# Mutating an antibody against a Clostridium PIN domain protein

A helical isoleucine stood out at this site on a PIN domain-containing protein from Clostridium. It lay among other hydrophobic side chains, with acidic and basic residues around them, and the starting antibody Fv met it with heavy-chain loops.

Target sequence, possibly one domain of the protein: MTYNGKYDCLILDADIYYKLVQFEDINAFVKIIDNITDKAYIHEYVYKEEILTKREQLEQLIAVKKLEILYPRNILDKIGYSVYKDSFKILCEEYIGLENLCKRHGHLGEVYSLAIAKALSITIFMSDEGGLKPIIKRLLNTGINDINMFRLKNIIHWIRHNPECDITRREAKKIFCYTCSKGNIKNRKRCFDDIWKI

Starting Fv: VH: QVQLVQSGAEVKKPGSSVKVSCKAFGGSLRNMAISWVRQAPGQGLEWMGRILPSFGSTNYAQKFQGRVTLIADKSTNTAYMELSSLRSEDTAVYYCAGIINLQDTRRLDIWGQGTMVTVSS VL: DIQMTQSPSSLSASVGDRVTITCRASQGISTELAWYQQKPEKAPKSLIYAASKLQSGVPSRFSGSGSGTDFTLTISSLQPEDFATYYCQQYYFDESTFGGGTKVEIK

Predicted complex (target, then binder):
């Protein structure tokens, strides 16, 4: 995967958002989204139900229409809505389990985001949930308009090669290494150094 | 303030095609949904279709399926409606209309000034 | 497709009158209905969306109500500038249809 330009659009979930805004003084979410893509999207469930704090950077980009909330019922035609519902159902059955839907499963935002990405042919999903890669490949990708995950490591690699976004090496390392579980920090530091040198 | 500015009036012969333009000012087409609505002289409003420029997706009214093509050119910030196989019944004012967000793409908040298309032999 | 029956087709009223215009959908459309005002030789202007929500800048004498199949536009105290033709629009899912219009004439 090469990051040599600006993407047309992407969709993101809550976990990557929170990782990018954990250190608010860096202003990383705004700097990254302004430079990496022409347009960013979030699903209404993610906006309303999952991003409940640290909303300043999110709302800033919404106000200037760099980021927009996708309301599936309002944006999809009848065929697209059917694709959305089918994709959601399959992801729930295979990834979450139907019995967990009533318990507000923590992966619903990712499932909603993937379902609408499939229905709208959005090919970049910005999320740091590694367990989704094989699920996306098996259930959603057909060889046409395939969804590609853009994880935190991909964002760090992109930052390294895009100095215009005004995020320093020290700031990028802080984001990558200190937004994961503390038991993983030593491995994250090694991984960061490997990403940054390429 | 977003404005939609349409191309000028056209006179066409039966069997030909017409392509009406709709240029957005003060906003980007990628943040919009654009519908096309026509009004024959002395008649009501008739919805023809909608395009979502960000996704390239279109919806057409069944009556126009196969004759109408909606196009969006994000680089020139201009939407187009092409209607083929024109008949005298297609004589109407053609409007582009839409909304400047994706929260409800089916609303018609902003309207162009209209383009008169006259089909006569 | 979903047919919209709008009534009356025309009416005459005096300044200050309460005016009521109705639309009926051929099937349920929830609250996905809008109202438009059109003056002669002008583009339509949005008044009401989601059956009852006033568009920004629209006077509060305009109101909308209804859900399902039956919808109403009300002008509580008609003003001289309100003479126009009014249209409802259903926007349920991917296709849309307009009502036939109501011409409001002020005596």

All structures and binding outcomes here were computational predictions, and none was measured. Numbering runs sequentially along each chain. HC and LC mark the antibody's heavy and light chains, while unprefixed residues, such as that isoleucine, Ile75, belong to the target. Each design was made from and compared with the working design, the best up to that point.

## 1. HC F55W and LC E32G

Combining HC F55W with LC E32G gave a large predicted loss. In CDR-H2, HC Phe55 had rested against Tyr41, Ile75, Leu120 and Ile122, while LC Glu32 in CDR-L1 had formed a salt bridge with Arg73. The new complex could not be modelled reliably. Tryptophan may have been too bulky, and glycine could not keep the bridge, but their effects were not separated.

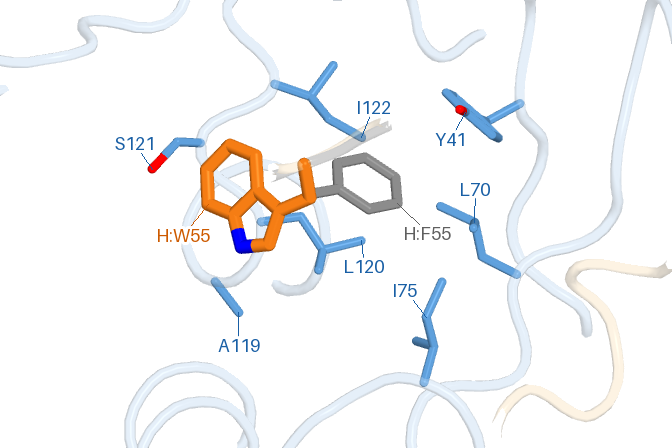
HC F55W overlaid on the earlier pose near Tyr41, Ile75, Leu120 and Ile122, with the old side chain gray, the new one orange and target residues blue. Only one of the repeated predictions is pictured each time, with dashes for its possible hydrogen bonds; the text goes by what most predictions agree on, which may be fewer bonds.

## 2. HC Q103W and LC Y92Q

The design carrying HC Q103W and LC Y92Q was expected to be a much weaker binder. HC Gln103 in CDR-H3 had contacted Tyr71 and hydrogen-bonded through its backbone to Asn74. LC Tyr92 in CDR-L3 had lain against Arg73. No dependable binding arrangement emerged, leaving crowding by tryptophan and loss of the tyrosine ring as possible causes.

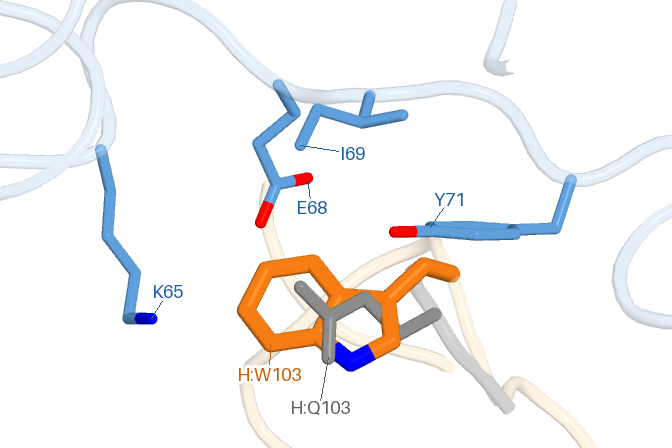
HC Q103W overlaid on the earlier pose near Glu68, Ile69 and Tyr71.

## 3. HC Q103S and LC D94F

With HC Q103S and LC D94F, predicted affinity increased. HC Ser103 kept the glutamine's contacts. In CDR-L3, LC Asp94 had sat close to the like-charged Asp77. LC Phe94 gave up a hydrogen bond to the Lys78 backbone but lay against Asp77, Lys78 and Tyr81, plausibly replacing repulsion with packing.

Elsewhere, HC Ser57 gained a hydrogen bond to the Ile75 backbone and HC Thr105 settled against Asn74, while HC Ser54 lost its bond to Tyr41 and HC Lys74 its bridge to Asp8. Both mutations entered the working design.

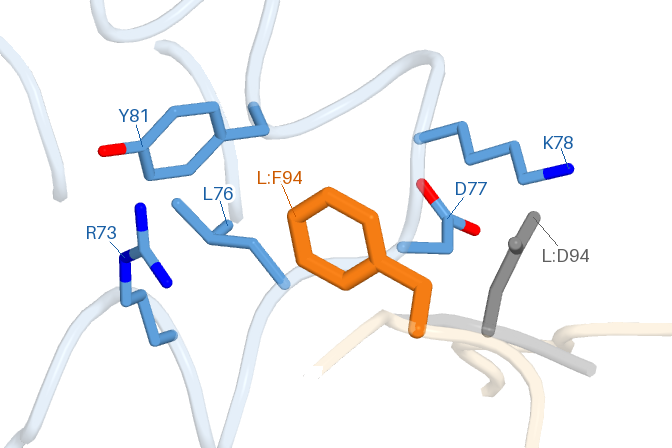
LC D94F beside Asp77, Lys78 and Tyr81.

## 4. HC F55Y and HC L102N

Together, HC F55Y and HC L102N were expected to reduce affinity sharply. HC Phe55, by now also touching Leu70, and HC Leu102 in CDR-H3 had both covered Ile75. Each mutation brought a polar group toward that greasy surface, a possible mismatch, though the resulting model was too uncertain to show contacts.

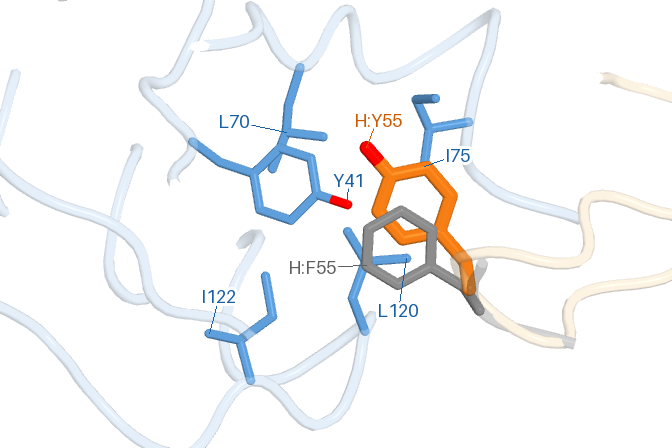
HC F55Y overlaid on the earlier pose among Tyr41, Leu70, Ile75, Leu120 and Ile122.

## 5. HC F55Y and HC S103T

Pairing HC F55Y with HC S103T left predicted affinity about unchanged. HC Tyr55 kept most of the phenylalanine's packing, losing Ile122 but hydrogen-bonding to Glu68. HC Thr103 contacted Tyr71 and Asn74 as serine had. HC Arg30 lost its bridge to Asp8, and HC Asn31 its bond to Lys39, so gains and losses may have cancelled. Neither mutation was kept.

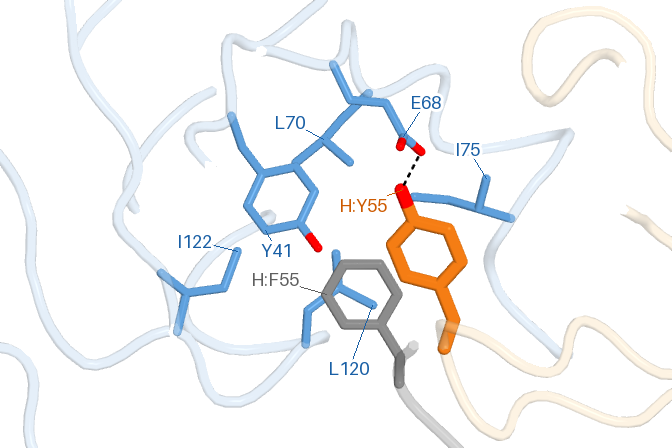
HC F55Y near Tyr41, Glu68, Leu70 and Ile75.

## 6. HC N31E and HC S57V

HC N31E with HC S57V produced a predicted gain. In CDR-H1, the hydrogen bond from HC Asn31 to Lys39 became a salt bridge from HC Glu31, which also touched Lys65, although it approached the like-charged Glu68. In CDR-H2, HC Val57 surrendered serine's bond to the Ile75 backbone, stayed against Asp77 and added hydrophobic contact with Leu76. Either change could have helped, and both were carried forward.

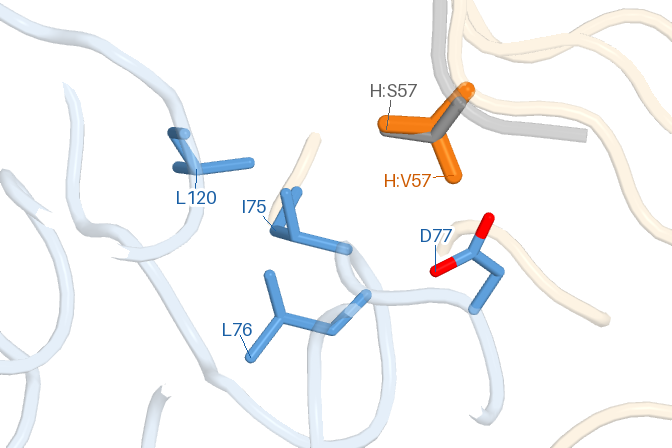
HC S57V beside Ile75, Leu76 and Asp77.

## 7. HC E31I and HC T105N

Predicted affinity decreased steeply with HC E31I and HC T105N. Isoleucine could not replace the glutamate's bridge to Lys39. HC Thr105 in CDR-H3 had nestled against Asn74 and hydrogen-bonded to its backbone, a fit asparagine might not reproduce. These remained guesses because the antibody could not be placed with confidence.

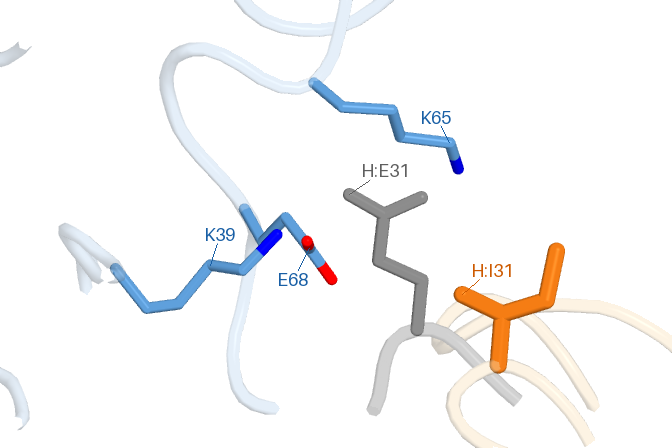
HC E31I near Lys39, Lys65 and Glu68.

## 8. HC L52I

The single mutation HC L52I was expected to enhance affinity. HC Leu52 in CDR-H2 had pressed against Ile75, whereas HC Ile52 only grazed Asn74 and Ile75. The contacts did not explain the gain, though branching nearer the backbone may have steadied the loop. This became the working design.

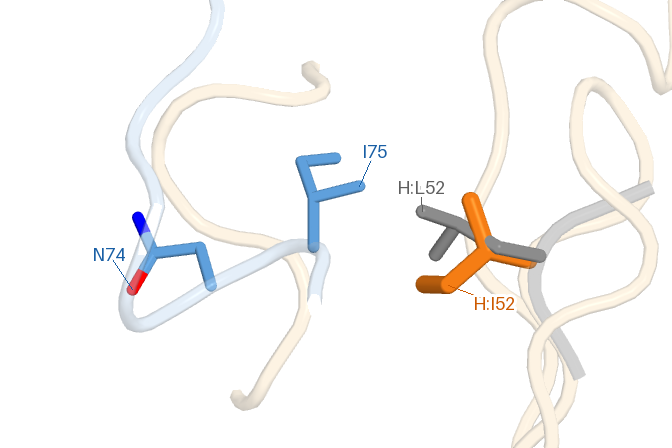
HC L52I beside Asn74 and Ile75.

## 9. HC R30F and HC F55H

The design with HC R30F and HC F55H scored far below the working design. HC Arg30 in CDR-H1 had bridged to Asp8 and leaned on Lys39, but phenylalanine made no lasting contact. HC His55 kept Tyr41 and Ile75 and hydrogen-bonded to Glu68, yet lost Leu70, Leu120 and Ile122. The smaller, more polar ring apparently covered the patch poorly. HC Glu31 also lost its bridge to Lys39, and HC Leu102 its contacts with Glu68 and Ile75.

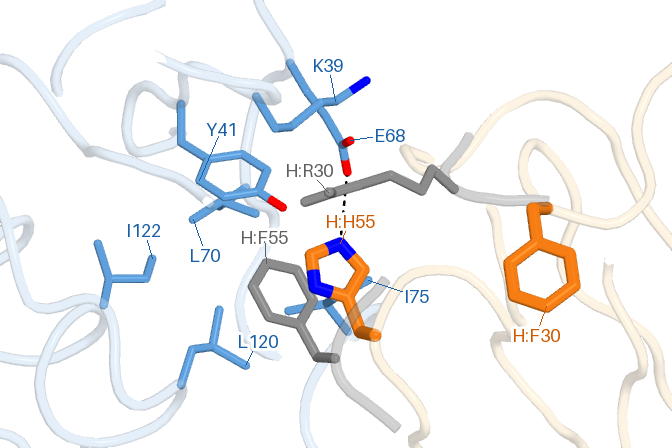
HC R30F and HC F55H with Lys39, Tyr41, Glu68, Ile75 and Leu120.

## 10. HC E31R and HC T58K

Introducing HC E31R and HC T58K led to a predicted loss. HC Arg31 put a positive charge beside Lys39, where glutamate had formed a salt bridge, and HC Arg30 lost contact with that lysine. HC Lys58 in CDR-H2 merely brushed Asp77, as threonine had. The charge reversal was the likelier cause, though it was not tested alone.

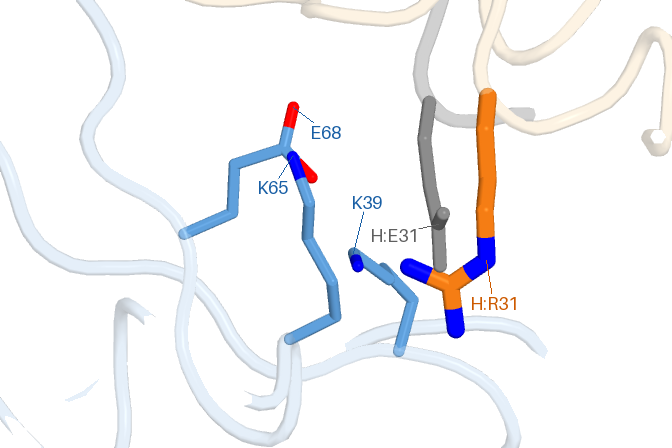
HC E31R near Lys39, Lys65 and Glu68.

## 11. HC S54A and HC I99G

HC S54A plus HC I99G yielded a design expected to be a stronger binder. HC position 54 in CDR-H2 only skimmed Tyr41 before and after, and HC position 99 in CDR-H3 had no persistent target contact either way. HC Leu102 lost contact with Glu68. None of this accounted for the gain, which may have reflected loop shape. The working design took both mutations.

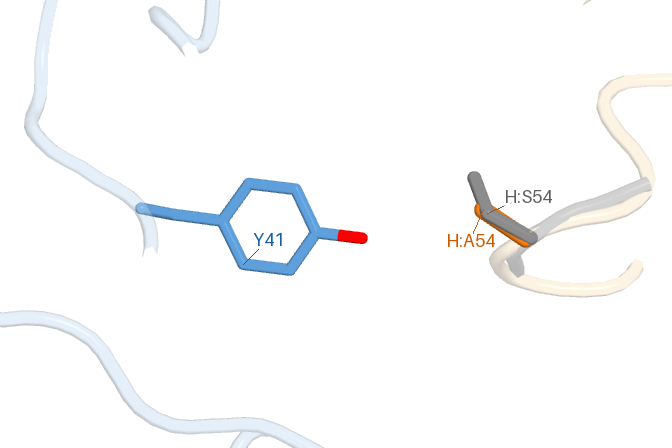
HC S54A beside Tyr41.

## 12. HC R30D

On its own, HC R30D decreased predicted affinity. HC Arg30 had formed a salt bridge with Asp8, hydrogen-bonded to its backbone and rested on Lys39. The short, negative aspartate kept only a faint contact with Lys39. This suggested that the acidic loop residue Asp8 was better served by a long, positive partner.

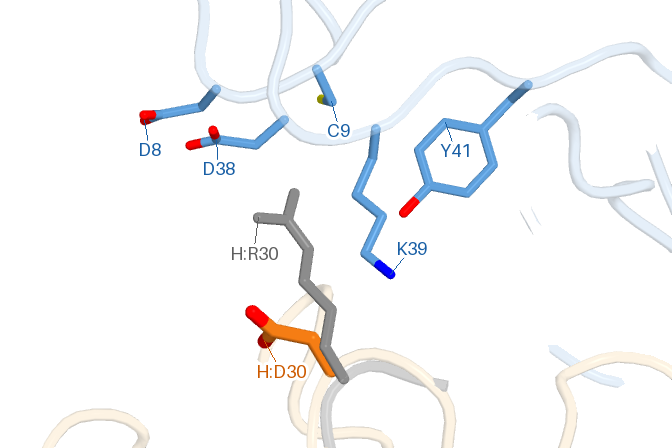
HC R30D near Asp8, Asp38 and Lys39.

## 13. HC R30N and HC L102R

HC R30N alongside HC L102R was expected to make a far weaker binder. HC Asn30 retained none of the arginine's contacts. HC Arg102 left Ile75 for a salt bridge with Glu68, bringing its charge close to Lys39. HC Glu31 gained a bridge to Lys65, while HC Ile100 lost its backbone hydrogen bond to that residue. The new bridges apparently could not repay the losses.

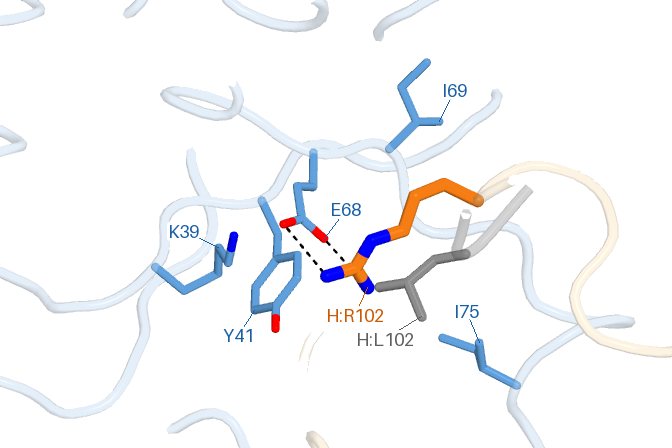
HC L102R near Lys39, Glu68 and Ile75.

## 14. HC N101Q

With HC N101Q, the design scored about level with the working design. Both amides at this CDR-H3 position had only glancing contact with Lys65, so the extra length probably mattered little. HC Leu102 gained a backbone hydrogen bond to Asn74 without evident benefit, and the mutation was not adopted.

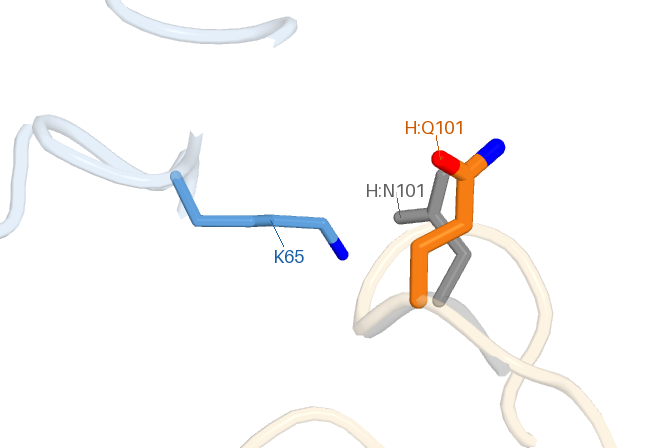
HC N101Q beside Lys65.

## 15. HC E31L and LC F93L

A large predicted loss followed HC E31L and LC F93L. HC Leu31 still touched Lys65 and removed the like-charge pairing with Glu68, but could not bridge to Lys39. In CDR-L3, LC Phe93 had lain against Arg73, a good partner for an aromatic ring, whereas leucine hardly reached it. HC Arg30 also lost contact with Lys39, and HC Ile100 its bond to Lys65. Either mutation could have been responsible.

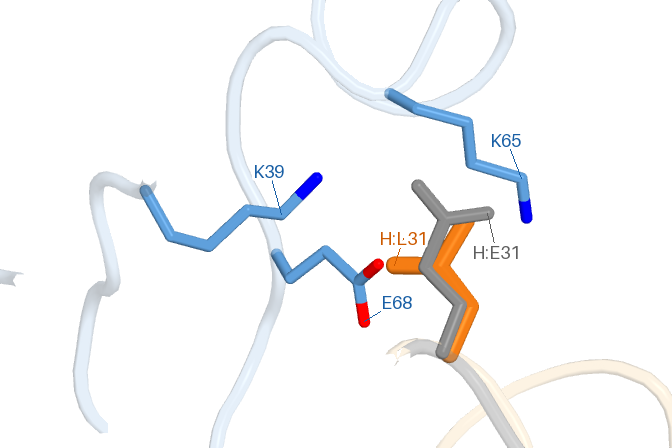
HC E31L near Lys39, Lys65 and Glu68.

## 16. HC F55Y

Made alone, HC F55Y was expected to reduce affinity greatly. HC Phe55 had contacted Tyr41, Leu70, Ile75, Leu120 and Ile122, but the tyrosine variant gave no trustworthy complex. Since tyrosine had been accommodated in design 5, tolerance of its hydroxyl seemed to depend on the surrounding antibody residues. This result also meant that the loss in design 4 could not simply be assigned to HC L102N.

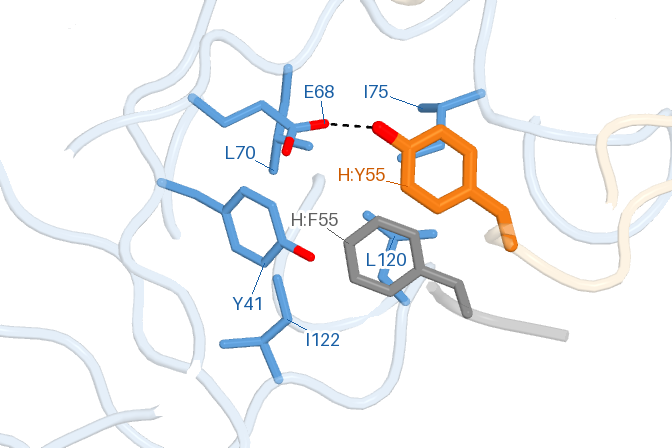
HC F55Y overlaid on the earlier pose near Tyr41, Glu68, Leu70, Ile75, Leu120 and Ile122.

## The final design

Design 11 was the best overall, with a confidently modelled interface and a large predicted gain over the start. It carried HC N31E, L52I, S54A, S57V, I99G and Q103S, together with LC D94F.

Final Fv: VH: QVQLVQSGAEVKKPGSSVKVSCKAFGGSLREMAISWVRQAPGQGLEWMGRIIPAFGVTNYAQKFQGRVTLIADKSTNTAYMELSSLRSEDTAVYYCAGGINLSDTRRLDIWGQGTMVTVSS VL: DIQMTQSPSSLSASVGDRVTITCRASQGISTELAWYQQKPEKAPKSLIYAASKLQSGVPSRFSGSGSGTDFTLTISSLQPEDFATYYCQQYYFFESTFGGGTKVEIK

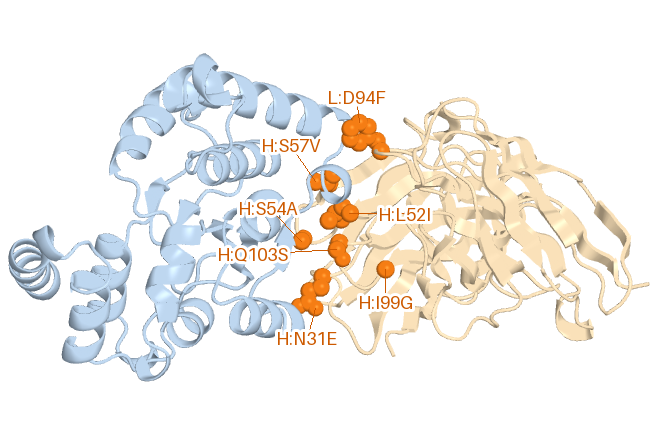
The whole final complex, with the target pale blue, the antibody pale orange and side chains differing from the start as orange spheres.

## What the predictions favored

The predictions favored hydrophobic cover for the surface around Ile75. HC Phe55 spanned Tyr41, Leu70, Ile75, Leu120 and Ile122, with HC Leu102 also on Ile75, while HC Val57 and LC Phe94 extended the packing toward Leu76 and Tyr81. Isoleucine was preferred to leucine at HC 52, for reasons the contacts left unclear.

Around that surface, the favored designs matched charges, with HC Arg30 facing Asp8, HC Glu31 facing Lys39, and LC Glu32 facing Arg73 alongside the aromatic LC Phe93. Small hydroxyl-bearing residues at HC 103 and 105 lay against Tyr71 and Asn74.

The best-supported changes to avoid were aspartate at HC 30 and tyrosine at HC 55 in the final background. No replacement of HC Phe55 brought a predicted gain. Paired mutations also cautioned, less firmly, against removing the acid at HC 31, placing polar residues at HC 102, adding bulk at HC 103 or keeping a negative charge beside Asp77.